Q: The target is a TetR family transcriptional regulator from Actinomycetes.

Target sequence: MALTRSDVVDAAIRILDEYGLGDLTMRRLAASLGVQPGALYWHVANKQALLGAVADRILEHLDDDMPTGDWDLRFNELAHRLRAALLAHRDGAEVVAAAHSLRTGQGGTLALLSQVLADAGFTPAEAELAALAVLHYVLGHTADEQGHAQSETLARTAGTPAAGDTASPAGLATPGTATPGTPEGAAGGPQTSDSPLAGETARFGFGLSVFVDGLRARLT

Starting binder: SESILDVLDKAKNGDISPKEFYEALDEYMESDDISDEAEDAVDDIYDEDYGNKDLLQNLYDLVEAEQ

Backbone model:
């Protein structure tokens, strides 16, 4: 059967997941499909367009079965779904950020976020600015999260102590900002104060709540 | 058939379609005598925008110097 655009994108995602974005080259992609690289350009104009198509695929199900309810519930849900979709793929945040910066792909995520805010009564201009700000937050937080996890994996396999990404912008300076009485706070005595996975989800959620609280205040 | 140097000149001038260009690039990549440096330069072109004239010129200079 003839090679399809979907076949090309599927293979690109397999390479991304197995080897990472740095190893996703047009020559490796063509080899995985058993074709010469020139055959790929019948389906995508260039590598940047390929990355846009990959980003679209990573994000294609964000609005499946969205809950009904108030705008802030739906806005929070989309932001968490975006983070989850990026985490589902190796280097997923980096791919989507590259596609966003290069303006390749459909850009449907901004439209989804903007529409929720527009339905809540934000002006189109405010909705677009807020959607962009949250997109940047999610992309930046998730990219930092993936980079830290990869750095820990490399340190562990090389026998180097897990120094981690000390350049993380998340509020690492104040461990005491964990909410009192949360399960981590209540059970998080000496043995769990620095749990990495629970901490990343909590840091993401805190930053998102600041955005949502600020948006809610503007409606009143 | 058409030399890679002629193909690169056409690409810089916009006188070749992307399809024809990449087919010619594939043929050059299959040649028995392509150097490692030229192979790397071709890989850069595959991974960039078709219209990146600096990458086209870099491959041109490599091929010309190796003749």
């Amino acid at each position: 059967m003839a090679l399809t655009r979907s076949d090309v994108v599927d293979a690109a995602i397999r390479i991304l997941d197995e080897y990472g974005l740095g190893d996703l080259t047009m020559r490796r992609l063509a080899a995985s499909l058993g074709v010469q690289p020139g055959a790929l350009y019948w389906h995508v104009a260039n590598k940047q367009a390929l990355l846009g198509a990959v980003a679209d695929r990573i994000l294609e199900h964000l609005d499946d079965d969205m809950p009904t309810g108030d705008w802030d519930l739906r806005f929070n849900e989309l932001a968490h779904r975006l983070r989850a979709a990026l985490l589902a793929h190796r280097d997923g945040a980096e791919v989507v950020a590259a596609a966003h910066s290069l303006r390749t792909g459909q850009g449907g995520t901004l439209a989804l976020l903007s529409q929720v805010l527009a339905d809540a009564g934000f002006t189109p201009a405010e909705a677009e600015l807020a959607a962009l700000a949250v997109l940047h937050y999610v992309l930046g937080h998730t990219a930092d999260e993936q980079g830290h996890a990869q750095s820990e994996t490399l340190a562990r396999t090389a026998g180097t102590p897990a120094a981690g990404d000390t350049a993380s912008p998340a509020g690492l300076a104040t461990p005491g900002t964990a909410t009192p009485g949360t399960p981590e706070g209540a059970a998080g005595g000496p043995q769990t104060s620095d749990s990495p996975l629970a901490g990343e989800t909590a840091r993401f959620g805190f930053g998102l709540s600041v955005f949502v609280d600020g948006l809610r205040a503007r409606l009143t | 058939s058409e030399s890679i140097l002629d193909v690169l000149d056409k690409a810089k001038n916009g006188d070749i379609s992307p399809k024809e260009f990449y087919e010619a690039l594939d043929e050059y990549m299959e040649s028995d005598d392509i150097s490692d440096e030229a192979e790397d330069a071709v890989d850069d072109i595959y991974d960039e925008d078709y219209g990146n004239k600096d990458l086209l010129q870099n491959l041109y200079d490599l091929v010309e110097a190796e003749q």

A: All structures and binding outcomes here are computed predictions, with no measurements behind them.

Q: The first round is D43S+E48P+D49F. The binder's D43 forms a salt bridge with target R27, while its loop residues E48 and D49 graze target N46 and Q48. Does the modelled complex tighten or loosen?

A: It loosens greatly, and no reliable binding pose emerges. Three negative charges go at once, and proline may distort the loop, so no single mutation can be blamed. The starting design remains the baseline.

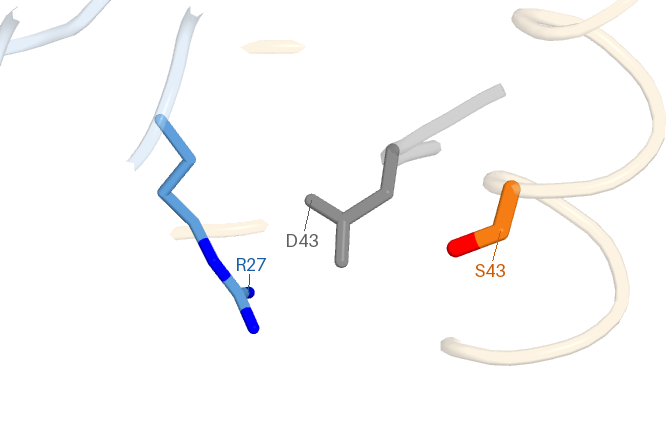
D43S overlaid on the baseline pose near target R27, with the old side chain gray, the new one orange and target residues blue. Here and below, any dashes link polar atoms that lie close in one sampled model; the text goes by what most predictions agree on, which may be fewer bonds.

Q: Is K19F+D26N+M29E worth pursuing for binding? In the binder's second helix, K19 rests on target W42 and M29 on target R27. D26 lies against target Q36 and hydrogen-bonds to the backbone of target G38.

A: No, it is predicted to bind far worse, with no dependable placement. Asparagine may accept the backbone hydrogen bond less well than charged aspartate, though the other mutations could also matter.

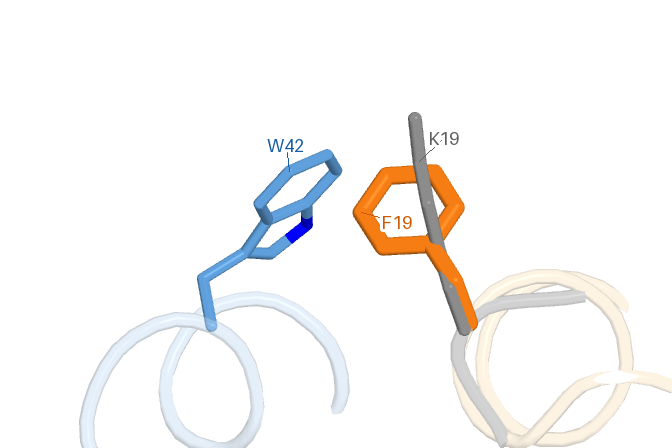
K19F overlaid on the baseline pose beside target W42.

Q: What would you expect from Y22F+D26E+D43A? The binder's Y22 sits against target Y41, D26 bonds to target G38, and D43 pairs with target R27.

A: Much weaker binding is predicted, and the model cannot settle on a pose. Glutamate keeps the charge but may overreach the backbone, while the other mutations remove a hydroxyl and a salt bridge.

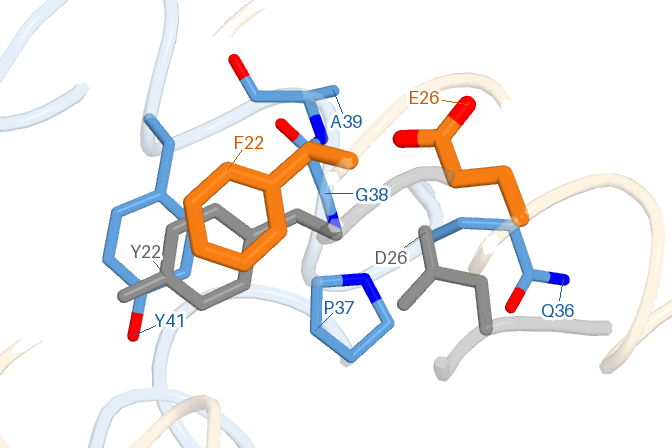
D26E and Y22F with target Q36, P37, G38, A39 and Y41.

Q: Is Y22L+E48K predicted to bind more weakly or more strongly than the baseline? It replaces the tyrosine against target Y41 and the glutamate skimming target N46 and Q48.

A: Much more weakly, by prediction. The binder's L22 still meets target Y41, and K48 brushes target N46. Binder Y46 and Y50 gain contact with target M26 and Y41 respectively, but binder E39 stops packing against target R27. Leucine may be a poor substitute for an aromatic ring, or the charge reversal may hurt.

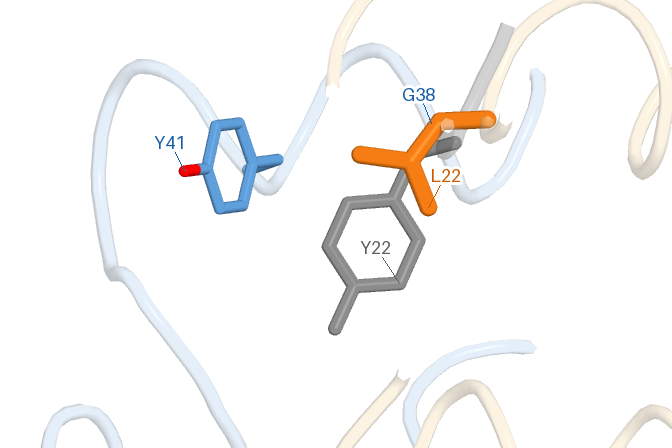
Y22L with target G38 and Y41.

Q: Next is D26Q+D47R. The binder's D26 bonds to target G38. D47, in its third helix, nestles against target T25 and K47 and hydrogen-bonds to the backbone of target M26. Is the modelled complex tighter or looser?

A: Far looser, without a credible pose. Both aspartates probably accept bonds from backbone NH groups. Arginine's side chain cannot do that, and it would bring positive charge close to the target's lysine.

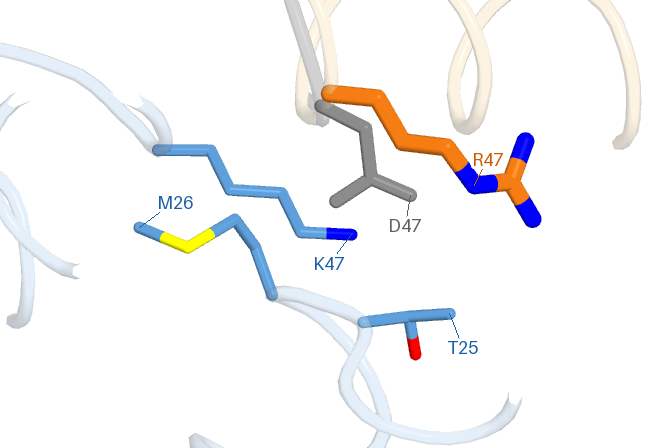
D47R overlaid on the baseline pose with target T25, M26 and K47.

Q: Does E39R+Y46F merit following up? The binder's E39 packs and forms a salt bridge with target R27. Its Y46 lies on target P37 and makes a backbone hydrogen bond with target Y41.

A: No, predicted binding is much worse. Binder F46 keeps both contacts and adds packing on target Y41, and binder D47 gains a salt bridge with target K47. However, R39 has no lasting contact, and binder M29 leaves target R27. Repulsion between the two arginines is a plausible cause.

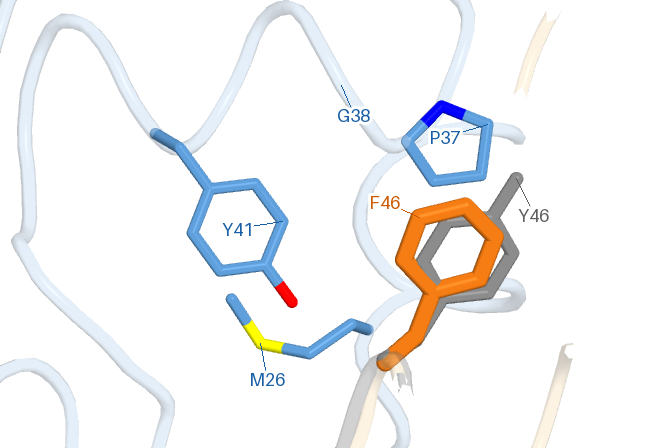
Y46F with target M26, P37, G38 and Y41.

Q: What might D26Q+M29W+D47E do to binding? It changes the aspartates bonded to target G38 and M26, and the methionine on target R27.

A: It is expected to weaken it sharply, and the binder's position becomes uncertain. Longer side chains may misalign both backbone bonds, even where the charge survives, and tryptophan could crowd the arginine.

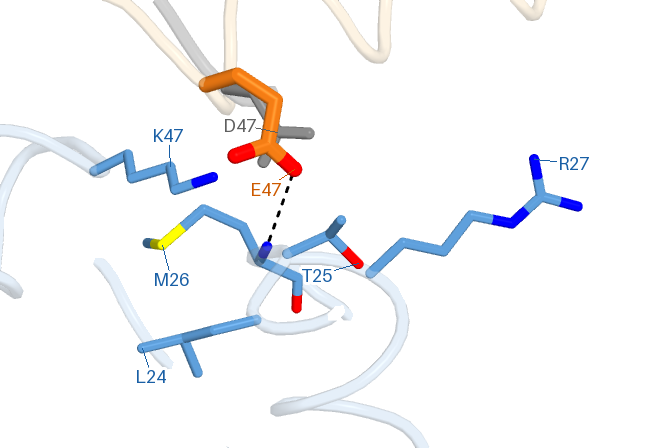
D47E with target L24, T25, M26, R27 and K47.

Q: Is Y22H+M29Q expected to be weaker or stronger than the baseline? The original residues lean on target Y41 and R27, respectively.

A: Much weaker, the model suggests. Binder H22 stays on target Y41, while Q29 hydrogen-bonds to target Q36, which binder E30 now also packs against. Binder E39 loses its packing on target R27. The new polar bond may not repay the loss of nonpolar surface at both positions.

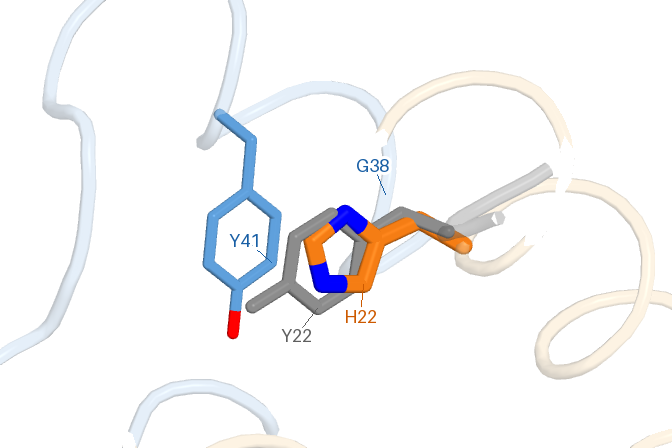
Y22H with target G38 and Y41.

Q: Does D26M+E48K tighten or loosen the computed complex? The binder's D26 engages target Q36 and G38, while E48 only grazes target N46 and Q48.

A: It loosens it severely, leaving no trustworthy pose. Methionine cannot reproduce aspartate's strong hydrogen bond to the backbone, although the added lysine may contribute too.

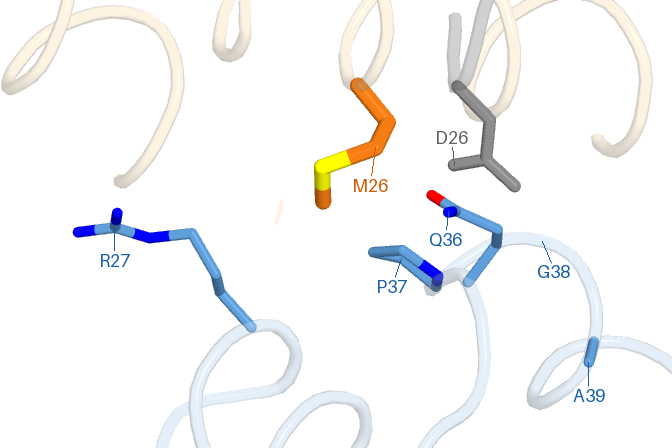
D26M with target R27, Q36, P37, G38 and A39.

Q: Is Y22F+D43Q worth taking further? These binder positions supply the ring against target Y41 and a salt bridge to target R27.

A: No, it is predicted to bind far worse, and no convincing pose appears. Losing the hydroxyl, neutralizing a charge near the arginine, or both could be responsible.

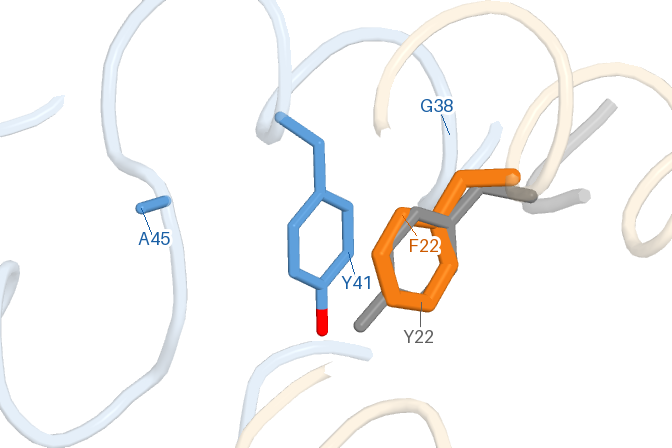
Y22F with target G38, Y41 and A45.

Q: What do you expect of Y22R+Y46M+D47A? The binder's tyrosines contact target Y41 and P37, and its D47 bonds to the backbone of target M26.

A: A large predicted loss of binding, with the pose unresolved. Two rings and a hydrogen-bond acceptor disappear together, probably removing much of what positions the binder.

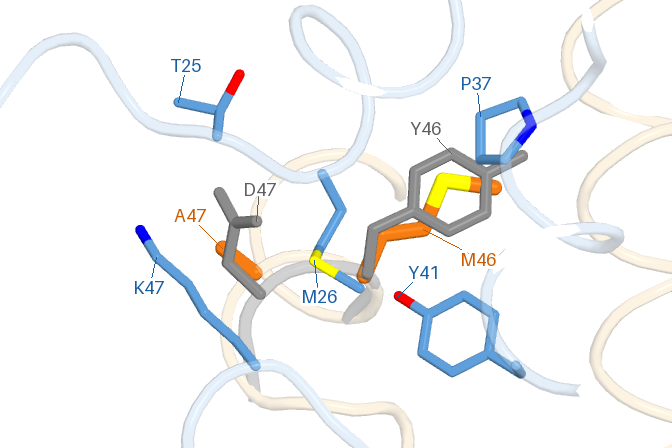
D47A and Y46M overlaid on the baseline pose with target T25, M26, P37, Y41 and K47.

Q: Is Y22L+E30H expected to bind more weakly or more strongly? The binder's Y22 meets target Y41, and E30, in the same helix, hydrogen-bonds to target Q36.

A: Far more weakly, according to the model, although both new residues keep those contacts. As with the earlier Y22L variant, binder Y46 and Y50 gain packing on target M26 and Y41, while binder E39 loses it on target R27. Binder D47 also forms a salt bridge with target K47. The repeated shift suggests that leucine seats the binder differently.

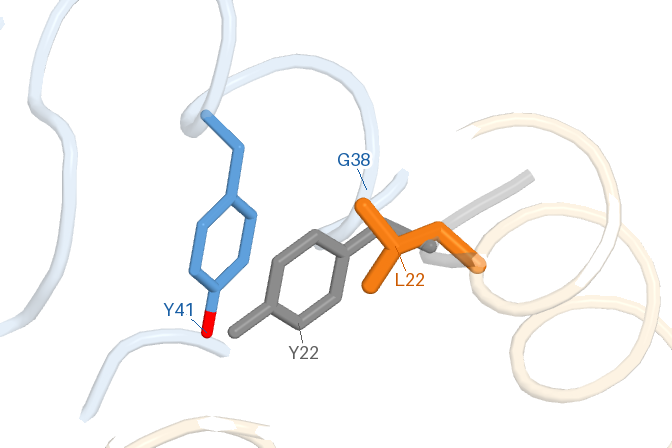
Y22L with target G38 and Y41.

Q: With Y22W+Y46M, is the modelled complex tighter or looser? The binder's Y22 rests on target Y41, and Y46 on target P37.

A: Much looser, with no reliable arrangement. Tryptophan may be too bulky for tyrosine's place, and flexible methionine lacks a flat face to lay against proline.

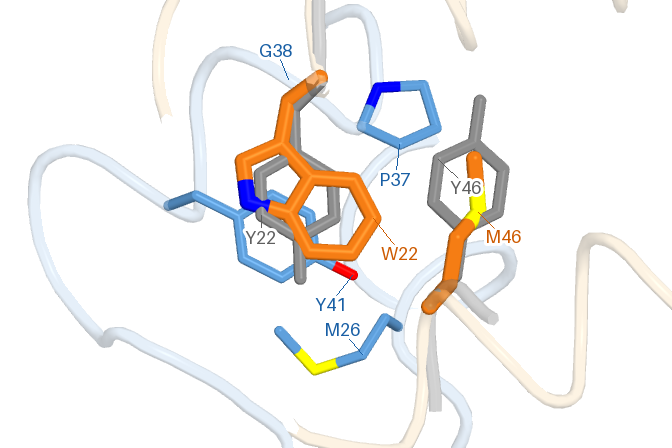
Y46M and Y22W with target M26, P37, G38 and Y41.

Q: Is Y22Q+D49S worth pursuing? The binder's Y22 packs against target Y41, while D49 just brushes target N46 and Q48.

A: No, its predicted binding is far poorer and its placement unclear. Since D49 makes so little contact, losing the aromatic ring is the likelier cause.

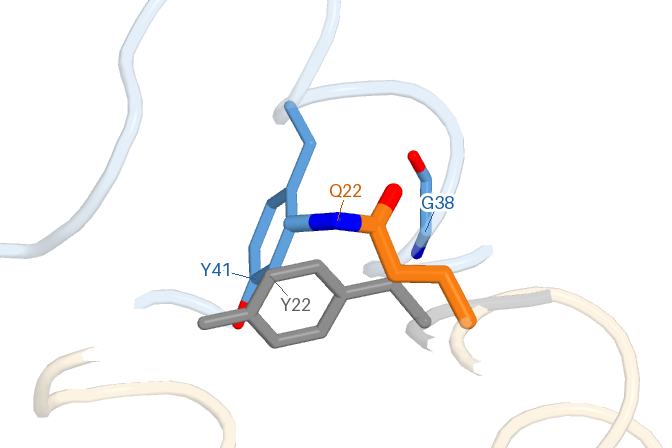
Y22Q with target G38 and Y41.

Q: What would K19I+E30N do to binding? The binder's K19 lies against target W42, and E30 hydrogen-bonds to target Q36.

A: Probably strengthen it, going by the prediction. Binder I19 packs against both target Y41 and W42, and N30 keeps the bond to target Q36. A branched, nonpolar side chain plausibly suits those rings better than lysine does, though neither mutation is assessed alone. Both carry forward into the new baseline.

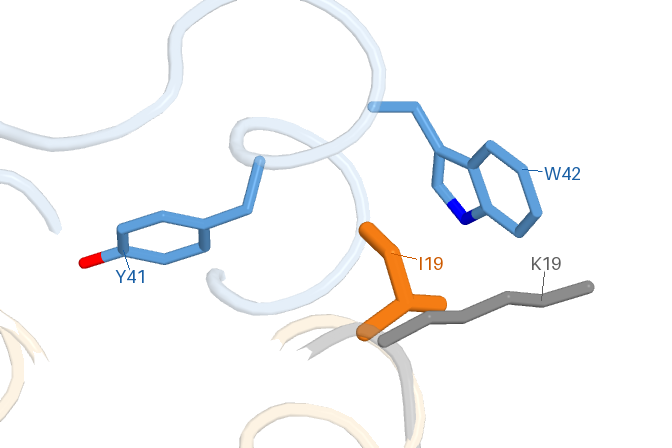
K19I with target Y41 and W42.

Q: Is E39D+D43S+E48S predicted to be weaker or stronger than that baseline? There, the binder's E39 only grazes target R27, D43 packs and forms a salt bridge with it, and E48 skims target N46.

A: Stronger, the model predicts. Binder D39 makes a salt bridge and a backbone hydrogen bond with target R27, and S43 hydrogen-bonds to it too. S48 lightly touches target N46 and Q48. Binder M29 gains packing on target P37, and binder Y46 on target R27.

The shorter side chains may allow a closer fit, with D39 taking over the charge pairing. D43S also appears in the first round's much weaker prediction, so its surroundings seem to matter. All three mutations join the baseline.

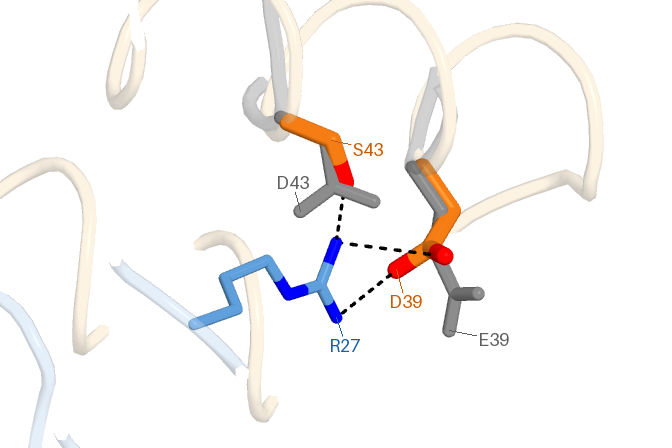
E39D and D43S with target R27.

Q: Does Y22R+D26N tighten or loosen the modelled complex? The binder's Y22 still sits on target Y41, and D26 still contacts target Q36 and bonds to the G38 backbone.

A: It loosens it greatly, and no dependable pose remains. Giving up the ring and the charged acceptor together probably undermines the second helix's hold. The baseline stays.

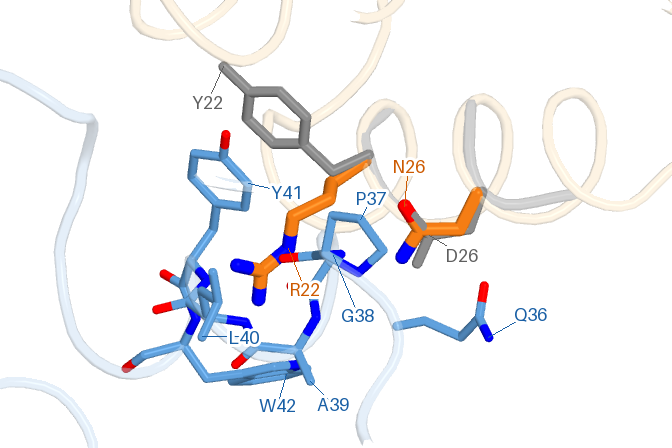
D26N and Y22R overlaid on the baseline pose with target Q36, P37, G38, A39, L40, Y41 and W42.

Q: Which design comes out best overall?

A: The one carrying K19I+E30N+E39D+D43S+E48S. It is predicted to bind better than the start, and its modelled interface is well defined.

Final binder: SESILDVLDKAKNGDISPIEFYEALDEYMNSDDISDEADDAVSDIYDSDYGNKDLLQNLYDLVEAEQ

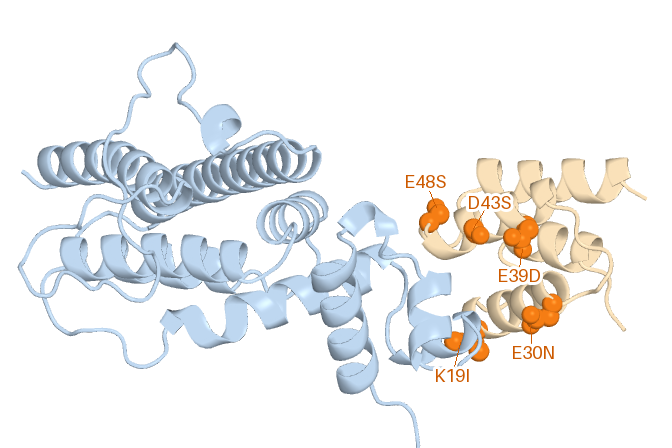
The final complex, with the target pale blue, the binder pale orange and side chains that differ from the start as orange spheres.

Q: What does this target want from a binder?

A: The predictions favor nonpolar packing around target P37, Y41 and W42, supplied by the binder's I19, Y22, M29 and Y46. They also favor short aspartates at binder positions 26 and 47, bonded to the backbone of target G38 and M26. Target R27 appears well served by binder D39 with a small, polar S43 nearby, and target Q36 by a hydrogen-bonding partner such as binder N30. The binder's loop positions 48 and 49 make little contact.

The predictions argue against putting positive charge at binder positions 39 or 47, lengthening or neutralizing D26 or D47, and replacing Y22, M29 or Y46, even with similar residues. Every mutation comes in combination with others, so these preferences are inferred from patterns across the rounds.